Client: How does a small helical binder grip a site where a few greasy side chains sit among charged groups, polar groups and loops? My target is the copper chaperone NosL from Niabella.

Target sequence: MRSLFSLVLVVLLLTQCKKAGDAGPSNAFAGDSYCANCSSVRFHITLSDKNTGDSYIVAQRISGSDIEIRNALNQLIGSSNISVTFPDDLKGVIVFPMPDRSRFFLKIKTNILMDVSYTSKLNNSGQYEISNLKVKDHTASLQKIADGYLIKIDL

Starting minibinder: PSREEMYLMIAREVAREEGVEWSEKHFRALAASVNRELEGDETEKQTRALIRNKIRAAAAAAQ

Modelled complex:
Amino acid sequence: MRSLFSLVLVVLLLTQCKKAGDAGPSNAFAGDSYCANCSSVRFHITLSDKNTGDSYIVAQRISGSDIEIRNALNQLIGSSNISVTFPDDLKGVIVFPMPDRSRFFLKIKTNILMDVSYTSKLNNSGQYEISNLKVKDHTASLQKIADGYLIKIDL
Amino acid sequence: PSREEMYLMIAREVAREEGVEWSEKHFRALAASVNRELEGDETEKQTRALIRNKIRAAAAAAQ
């Protein structure tokens, strides 16, 4: 194993000595975020008053423009990736791709800031599985659904 | 050997298995992307599956 890796290392050093002028039309991975595969997991978030069960999103008429989501490096995800939907069985759902392997911040207007953390592990199919969800200072639940996860946060 | 170099080796192997012909620059970019994303405690099977998914997705987008 070490001799094989030594040969690979020598080849890599030789290729790394070549000039950066190998720019092709397909630089598909050069600008990838530090978790490009995270976007294969979608989060669906509801926020409810813990006493009444009322949806914050419905009550405050929250739209996608009211929402900012930042990864653990404090980088903002693009607003075109954030949607607000109103399915019959859920009252107001924020939907967006997972921005980080372990943590993200959800801000709504000036008064809501959710600090969300979790464990993500690759399975043998190369897909992330999420567990151990915590939302700082809030009760929350995590449920696997068909296209990702439903996170219910009690305000 | 660094984790990124191991990812580069795996990427070349998987691309060959998938019938994908990429430049060395593309393989280096993929390996760097994987290195930025993974924490290093993944098994080889998990890592190879992720790399295969990335290669397949990129090949499909090129069609």

Consultant: It has to cover nonpolar surface while giving the polar groups it buries new partners. Here the binder's second helix lies against target F29 and D32, and its third against target L122 through S125. Every structure and binding effect we discuss is a computed estimate, untested by experiment.

Client: What does E24H do? Binder E24, in the second helix, has no steady target contact.

Consultant: It is predicted to be neutral. Histidine finds no lasting partner either, which probably explains the indifference. The starting sequence remains the working design.

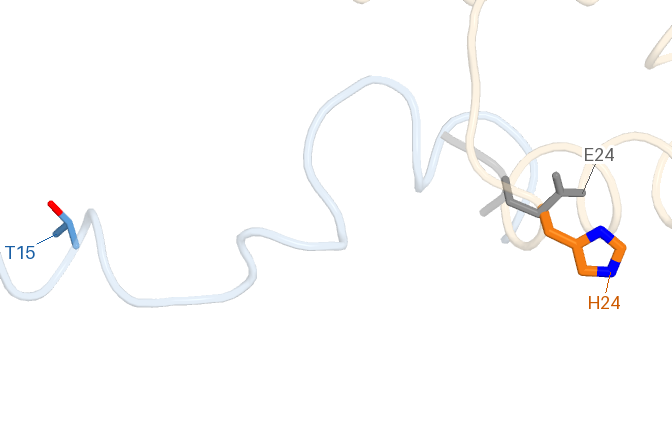
E24H near target T15, with the old side chain gray, the new one orange and target residues blue. Dashes in these pictures mark polar contacts in a single prediction; only those that persist from model to model count as bonds in the text.

Client: And E37R? That glutamate, late in the same helix, rests against target C35 and Y128 and hydrogen-bonds to Y128.

Consultant: It is predicted to be severely damaging, and no reliable binding arrangement emerges. Arginine is longer, reverses the charge and cannot accept the hydrogen bond, any of which could matter.

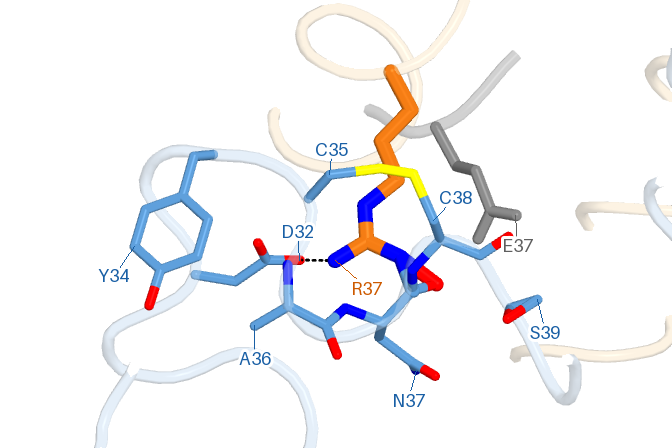
E37R with target D32 and Y34 through S39.

Client: H26T? This second-helix histidine touches target S26.

Consultant: Predicted affinity increases, and this becomes the working design. Threonine meets target G24, P25, S26 and F29. Binder W22 gains target G24 and binder S23 hydrogen-bonds to target D22, though binder A29 leaves target F29. The compact side chain may let the target loop settle closer.

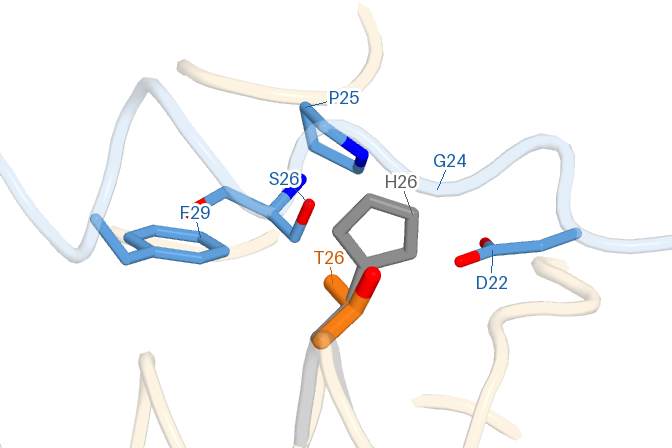
H26T with target D22, G24, P25, S26 and F29, the old binder superimposed on the new pose.

Client: What about E39Q+Q46K? Binder E39, in a loop, touches target R101. Binder Q46, in the third helix, lies against target L122 and hydrogen-bonds to its backbone.

Consultant: The mutant scores far below the working design, with no dependable pose. Removing an acid beside target R101 and adding a positive charge near target K121 could both hurt, but their effects cannot be separated.

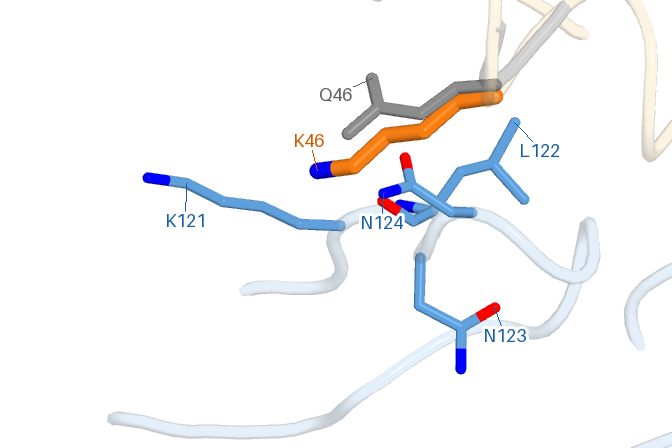
Q46K with target K121 through N124, the mutant superimposed on the earlier pose.

Client: S33F? The binder's serine, in the second helix, hydrogen-bonds to target D32.

Consultant: It is predicted to be deleterious. The ring reaches target A36, but the hydrogen bond goes, as does a salt bridge between binder K54 and target D32. The new packing apparently cannot compensate for stranding that acid.

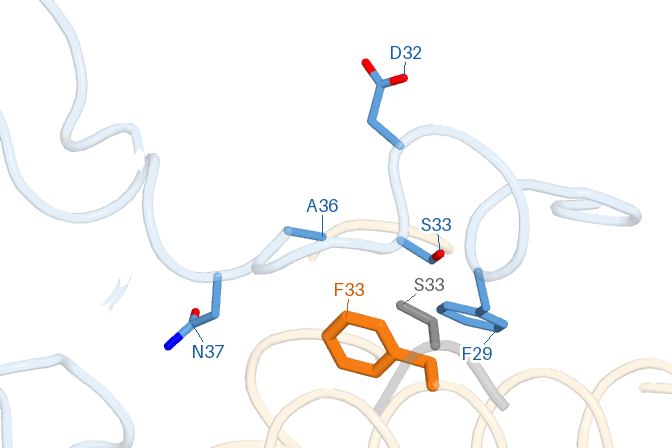
S33F with target F29, D32, S33, A36 and N37.

Client: Then A49I+K54E, both in the third helix? Binder A49 touches target S125, and K54 makes that salt bridge.

Consultant: This ranks much worse, and the complex cannot be placed with confidence. Glutamate might repel target D32, and isoleucine might crowd target S125. Either or both could be responsible.

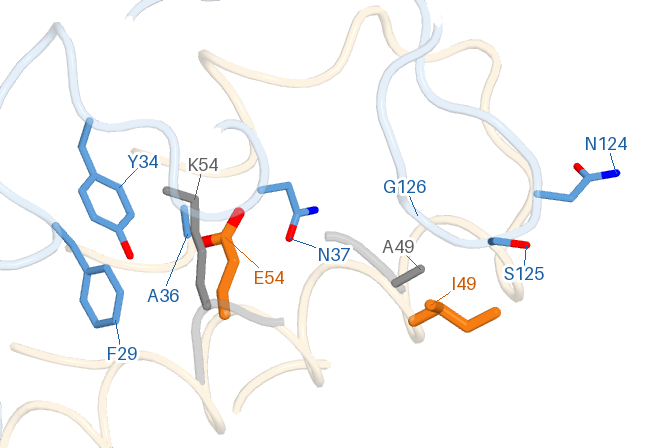
A49I+K54E with target F29, Y34, A36, N37 and N124 through G126.

Client: How does T26Q+E37Y fare? Binder T26 sits against target G24 through S26 and F29. Binder E37 now touches target Y34, C35 and N37, and hydrogen-bonds to target Y128, R101 and the N37 backbone.

Consultant: Predicted affinity decreases sharply. Glutamine only grazes target P25 and F29, while tyrosine lies against target C35 and Y128 without those hydrogen bonds. Binder W22 also leaves target G24 and P25. Both patches seem to loosen, so neither edit can take all the blame.

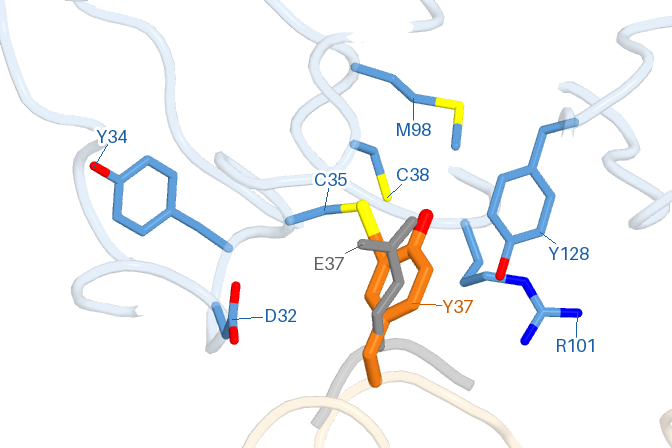
E37Y in the double mutant, with target D32, Y34, C35, C38, M98, R101 and Y128.

Client: And E37Y alone, replacing the same glutamate and its hydrogen bonds?

Consultant: It ranks worse, though less dramatically. Tyrosine touches target Y34 and C35, bonds to the C35 backbone and keeps the main-chain bond to target R101. It loses the bonds to target N37 and Y128, suggesting that a ring is a poor substitute for the carboxylate. The gap between these mutants also implicates T26Q.

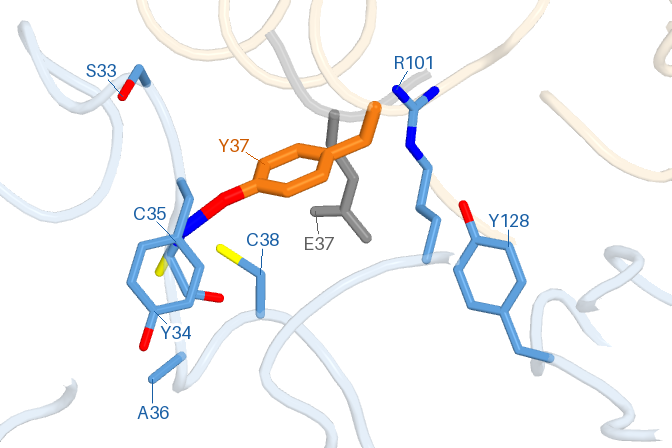
E37Y alone, with target S33 through A36, C38, R101 and Y128.

Client: L30M? That second-helix leucine leans on target F29.

Consultant: It is predicted to be advantageous and joins H26T in the working design. Methionine keeps the contact, and binder A29 and K54 now reach the same ring, although binder R36 loses its bond to the target F29 backbone. A flexible, unbranched chain may let neighbors gather around the ring.

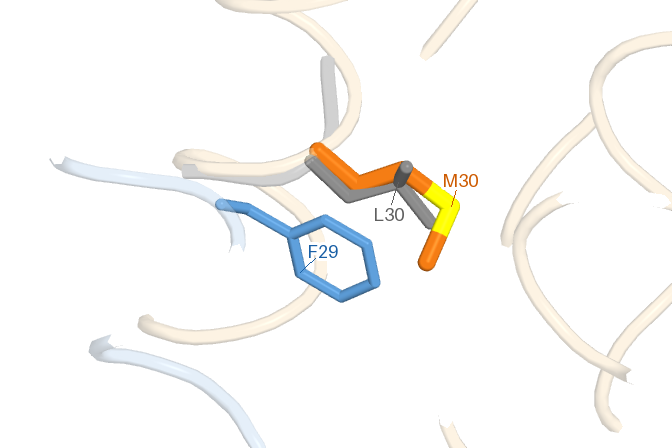
L30M beside target F29.

Client: What does S33F do on this background, where the serine still bonds to target D32?

Consultant: It scores far below the working design. Phenylalanine touches target F29 and A36 but gives up the hydrogen bond, and binder T26 slips off target P25. Again, nonpolar contact seems a poor trade for the hydroxyl.

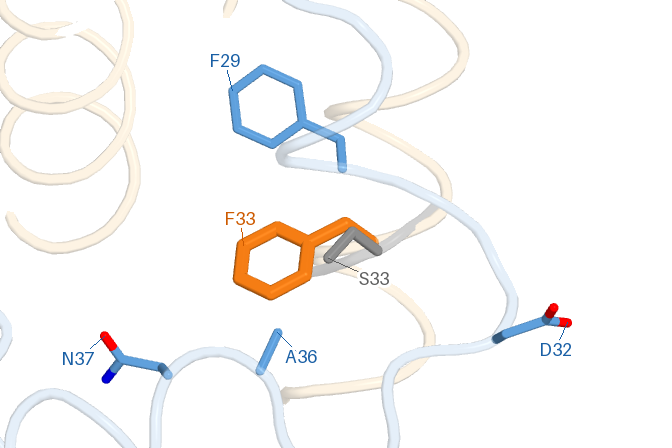
S33F on the L30M background, with target F29, D32, A36 and N37.

Client: E21T+T26Q? Binder E21, in a loop, has no steady partner. Binder T26 currently touches target P25, S26 and F29 and hydrogen-bonds to target D22.

Consultant: The pair is predicted to be strongly deleterious. Position 21 stays unengaged, glutamine retains only target F29, and binder S33 loses target D32. The contacts point toward T26Q, but this mutant does not isolate it.

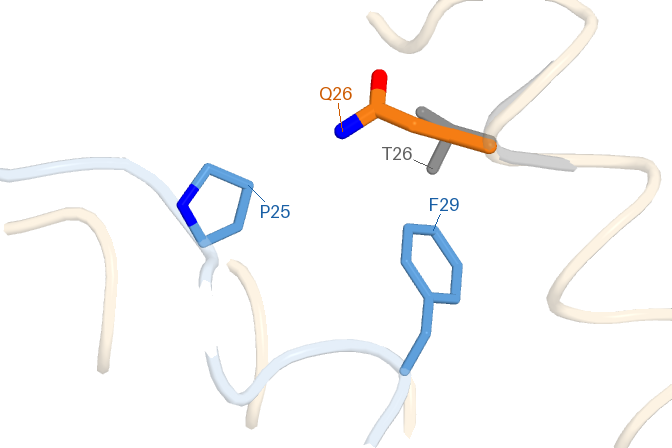
T26Q with target P25 and F29, the old binder superimposed on the new pose.

Client: What about L50I? This third-helix leucine fits against target N37 and L122.

Consultant: Predicted affinity decreases steeply. Isoleucine touches the same residues, and the only loss is binder K54's contact with target F29, so the contacts hardly explain a drop this large. Branching next to the backbone may disturb the helix or its fit.

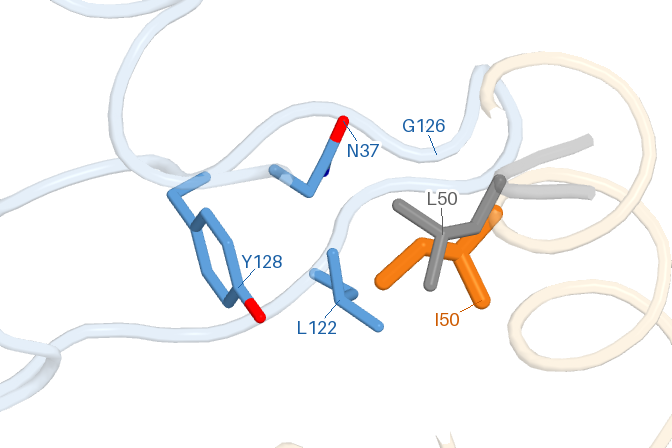
L50I with target N37, L122, G126 and Y128.

Client: K25G+A29N, both in the second helix? Binder K25 has no steady contact at this point, and A29 touches target F29.

Consultant: The mutant scores above the working design, so both edits are carried forward. Asparagine reaches target A30 as well as F29, glycine makes no steady contact, and binder T26 leaves target S26. Asparagine's longer reach may help, but glycine could also alter the backbone, so the credit belongs to the pair.

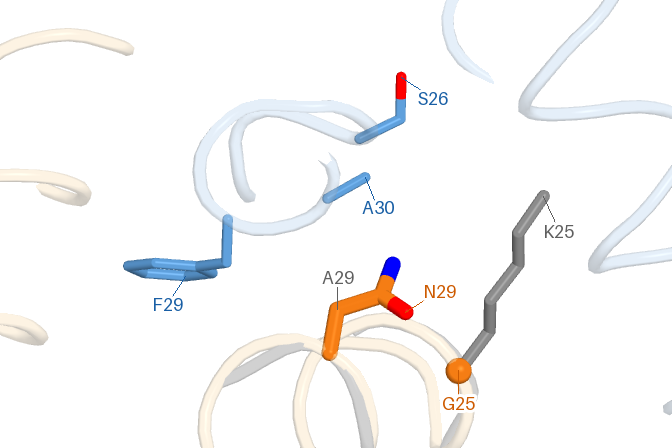
K25G+A29N with target S26, F29 and A30, the old binder superimposed on the new pose.

Client: What happens with T26Q alone, now that the threonine rests just on target F29?

Consultant: It is predicted to be highly damaging. Glutamine holds no steady contact, binder W22 loses target G24 and P25, and binder N29 loses target F29. Given the histidine result too, this position seems to suit a short side chain that lets its neighbors approach.

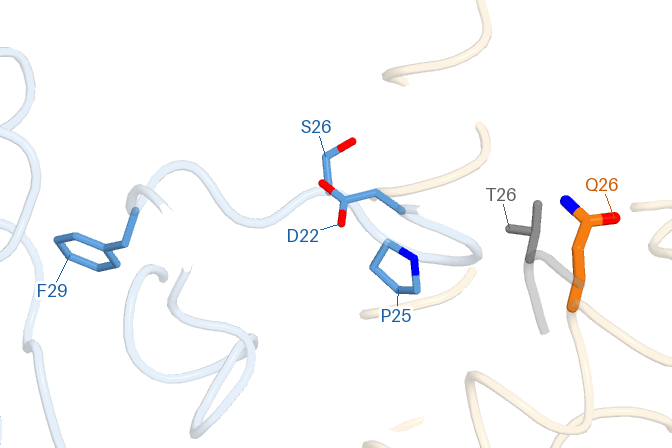
T26Q with target D22, P25, S26 and F29.

Client: And S33F in this working design, with the serine's bond to target D32 intact?

Consultant: It ranks far worse. The ring touches target D32 and A36 but cannot replace the hydrogen bond, and binder R36 loses its bond to the target D32 backbone. All these backgrounds suggest that the aspartate wants a small polar partner.

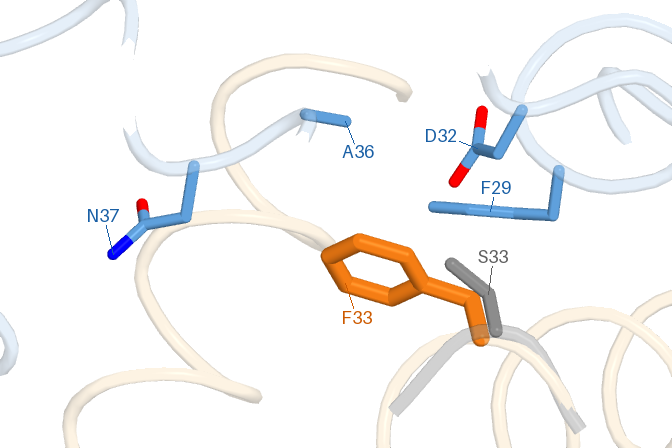
S33F on the K25G+A29N background, with target F29, D32, A36 and N37.

Client: E37N? Here the glutamate touches target C35 and N37, and hydrogen-bonds to target Y128 and the backbone of A36 and N37.

Consultant: Predicted affinity decreases greatly. The asparagine keeps target C35 and bonds to target R101 and the Y34 backbone, but the original hydrogen bonds vanish, and binder S33 loses target D32. With arginine and tyrosine also ranking worse, glutamate's combination of reach and negative charge looks important.

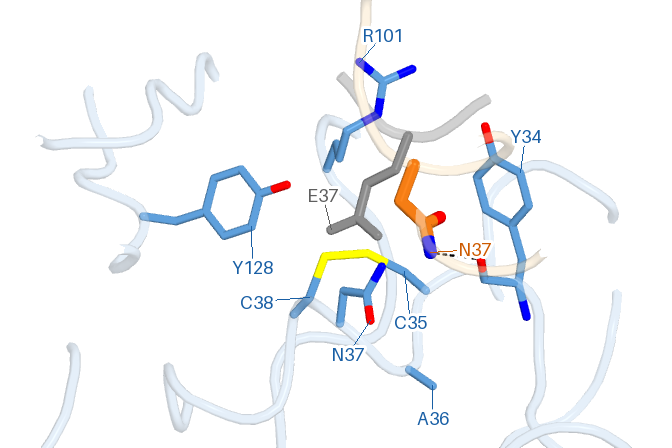
E37N with target Y34 through C38, R101 and Y128.

Client: What of E21D+M30Q? Binder E21 just brushes target D22 and A23, while M30 lies against target F29.

Consultant: It scores below the working design. Neither new residue holds a steady contact, and the binder shifts. Binder E39 gains a salt bridge to target R101, but binder W22 and T26 leave target F29. A polar amide probably suits that ring less than methionine does, although E21D may contribute.

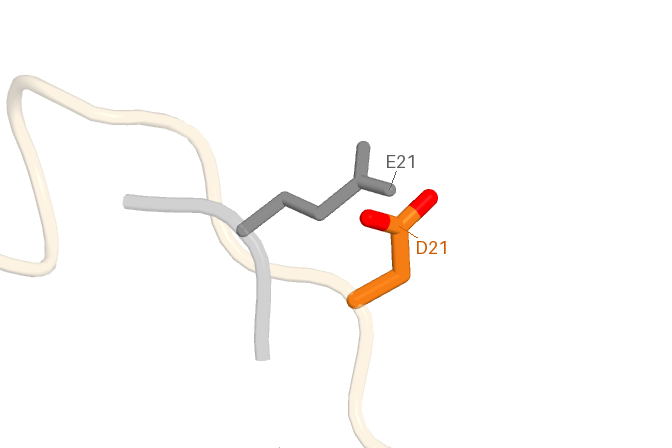
E21D, with no target residue near enough to be drawn.

Client: Which design comes out best overall?

Consultant: The one carrying K25G+H26T+A29N+L30M. It ranks far better than the start, and its interface is predicted with confidence.

Final sequence: PSREEMYLMIAREVAREEGVEWSEGTFRNMAASVNRELEGDETEKQTRALIRNKIRAAAAAAQ

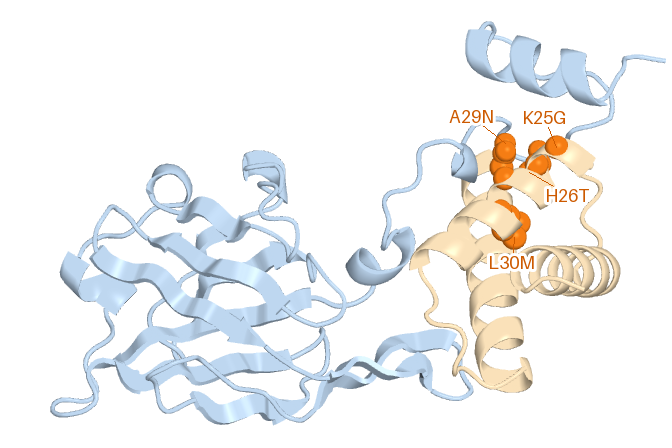
The final complex, target pale blue and binder pale orange, with changed side chains as orange spheres.

Client: So what does this target want from a binder?

Consultant: The predictions favor a close-fitting cluster around target F29, built from binder W22, T26, N29, M30, K54 and A58. Position 26 does best with compact threonine, and position 30 with flexible, nonpolar methionine. N29 is supported only together with G25.

Beside that cluster, they favor a small hydrogen-bonding residue at binder 33 for target D32, glutamate at binder 37 for target Y128 and the nearby backbone, and leucine at binder 50 against target N37 and L122. Binder Q46 bonds to the target L122 backbone, and binder K54, D41 and E42 form salt bridges with target D32, K121 and R101, respectively, though none of these is tested by a single edit.

The predictions argue against glutamine at binder 26, phenylalanine at 33, isoleucine at 50, and arginine, tyrosine or asparagine at 37. They also caution against disturbing the charge pattern, or giving up a well-placed hydrogen bond for extra bulk.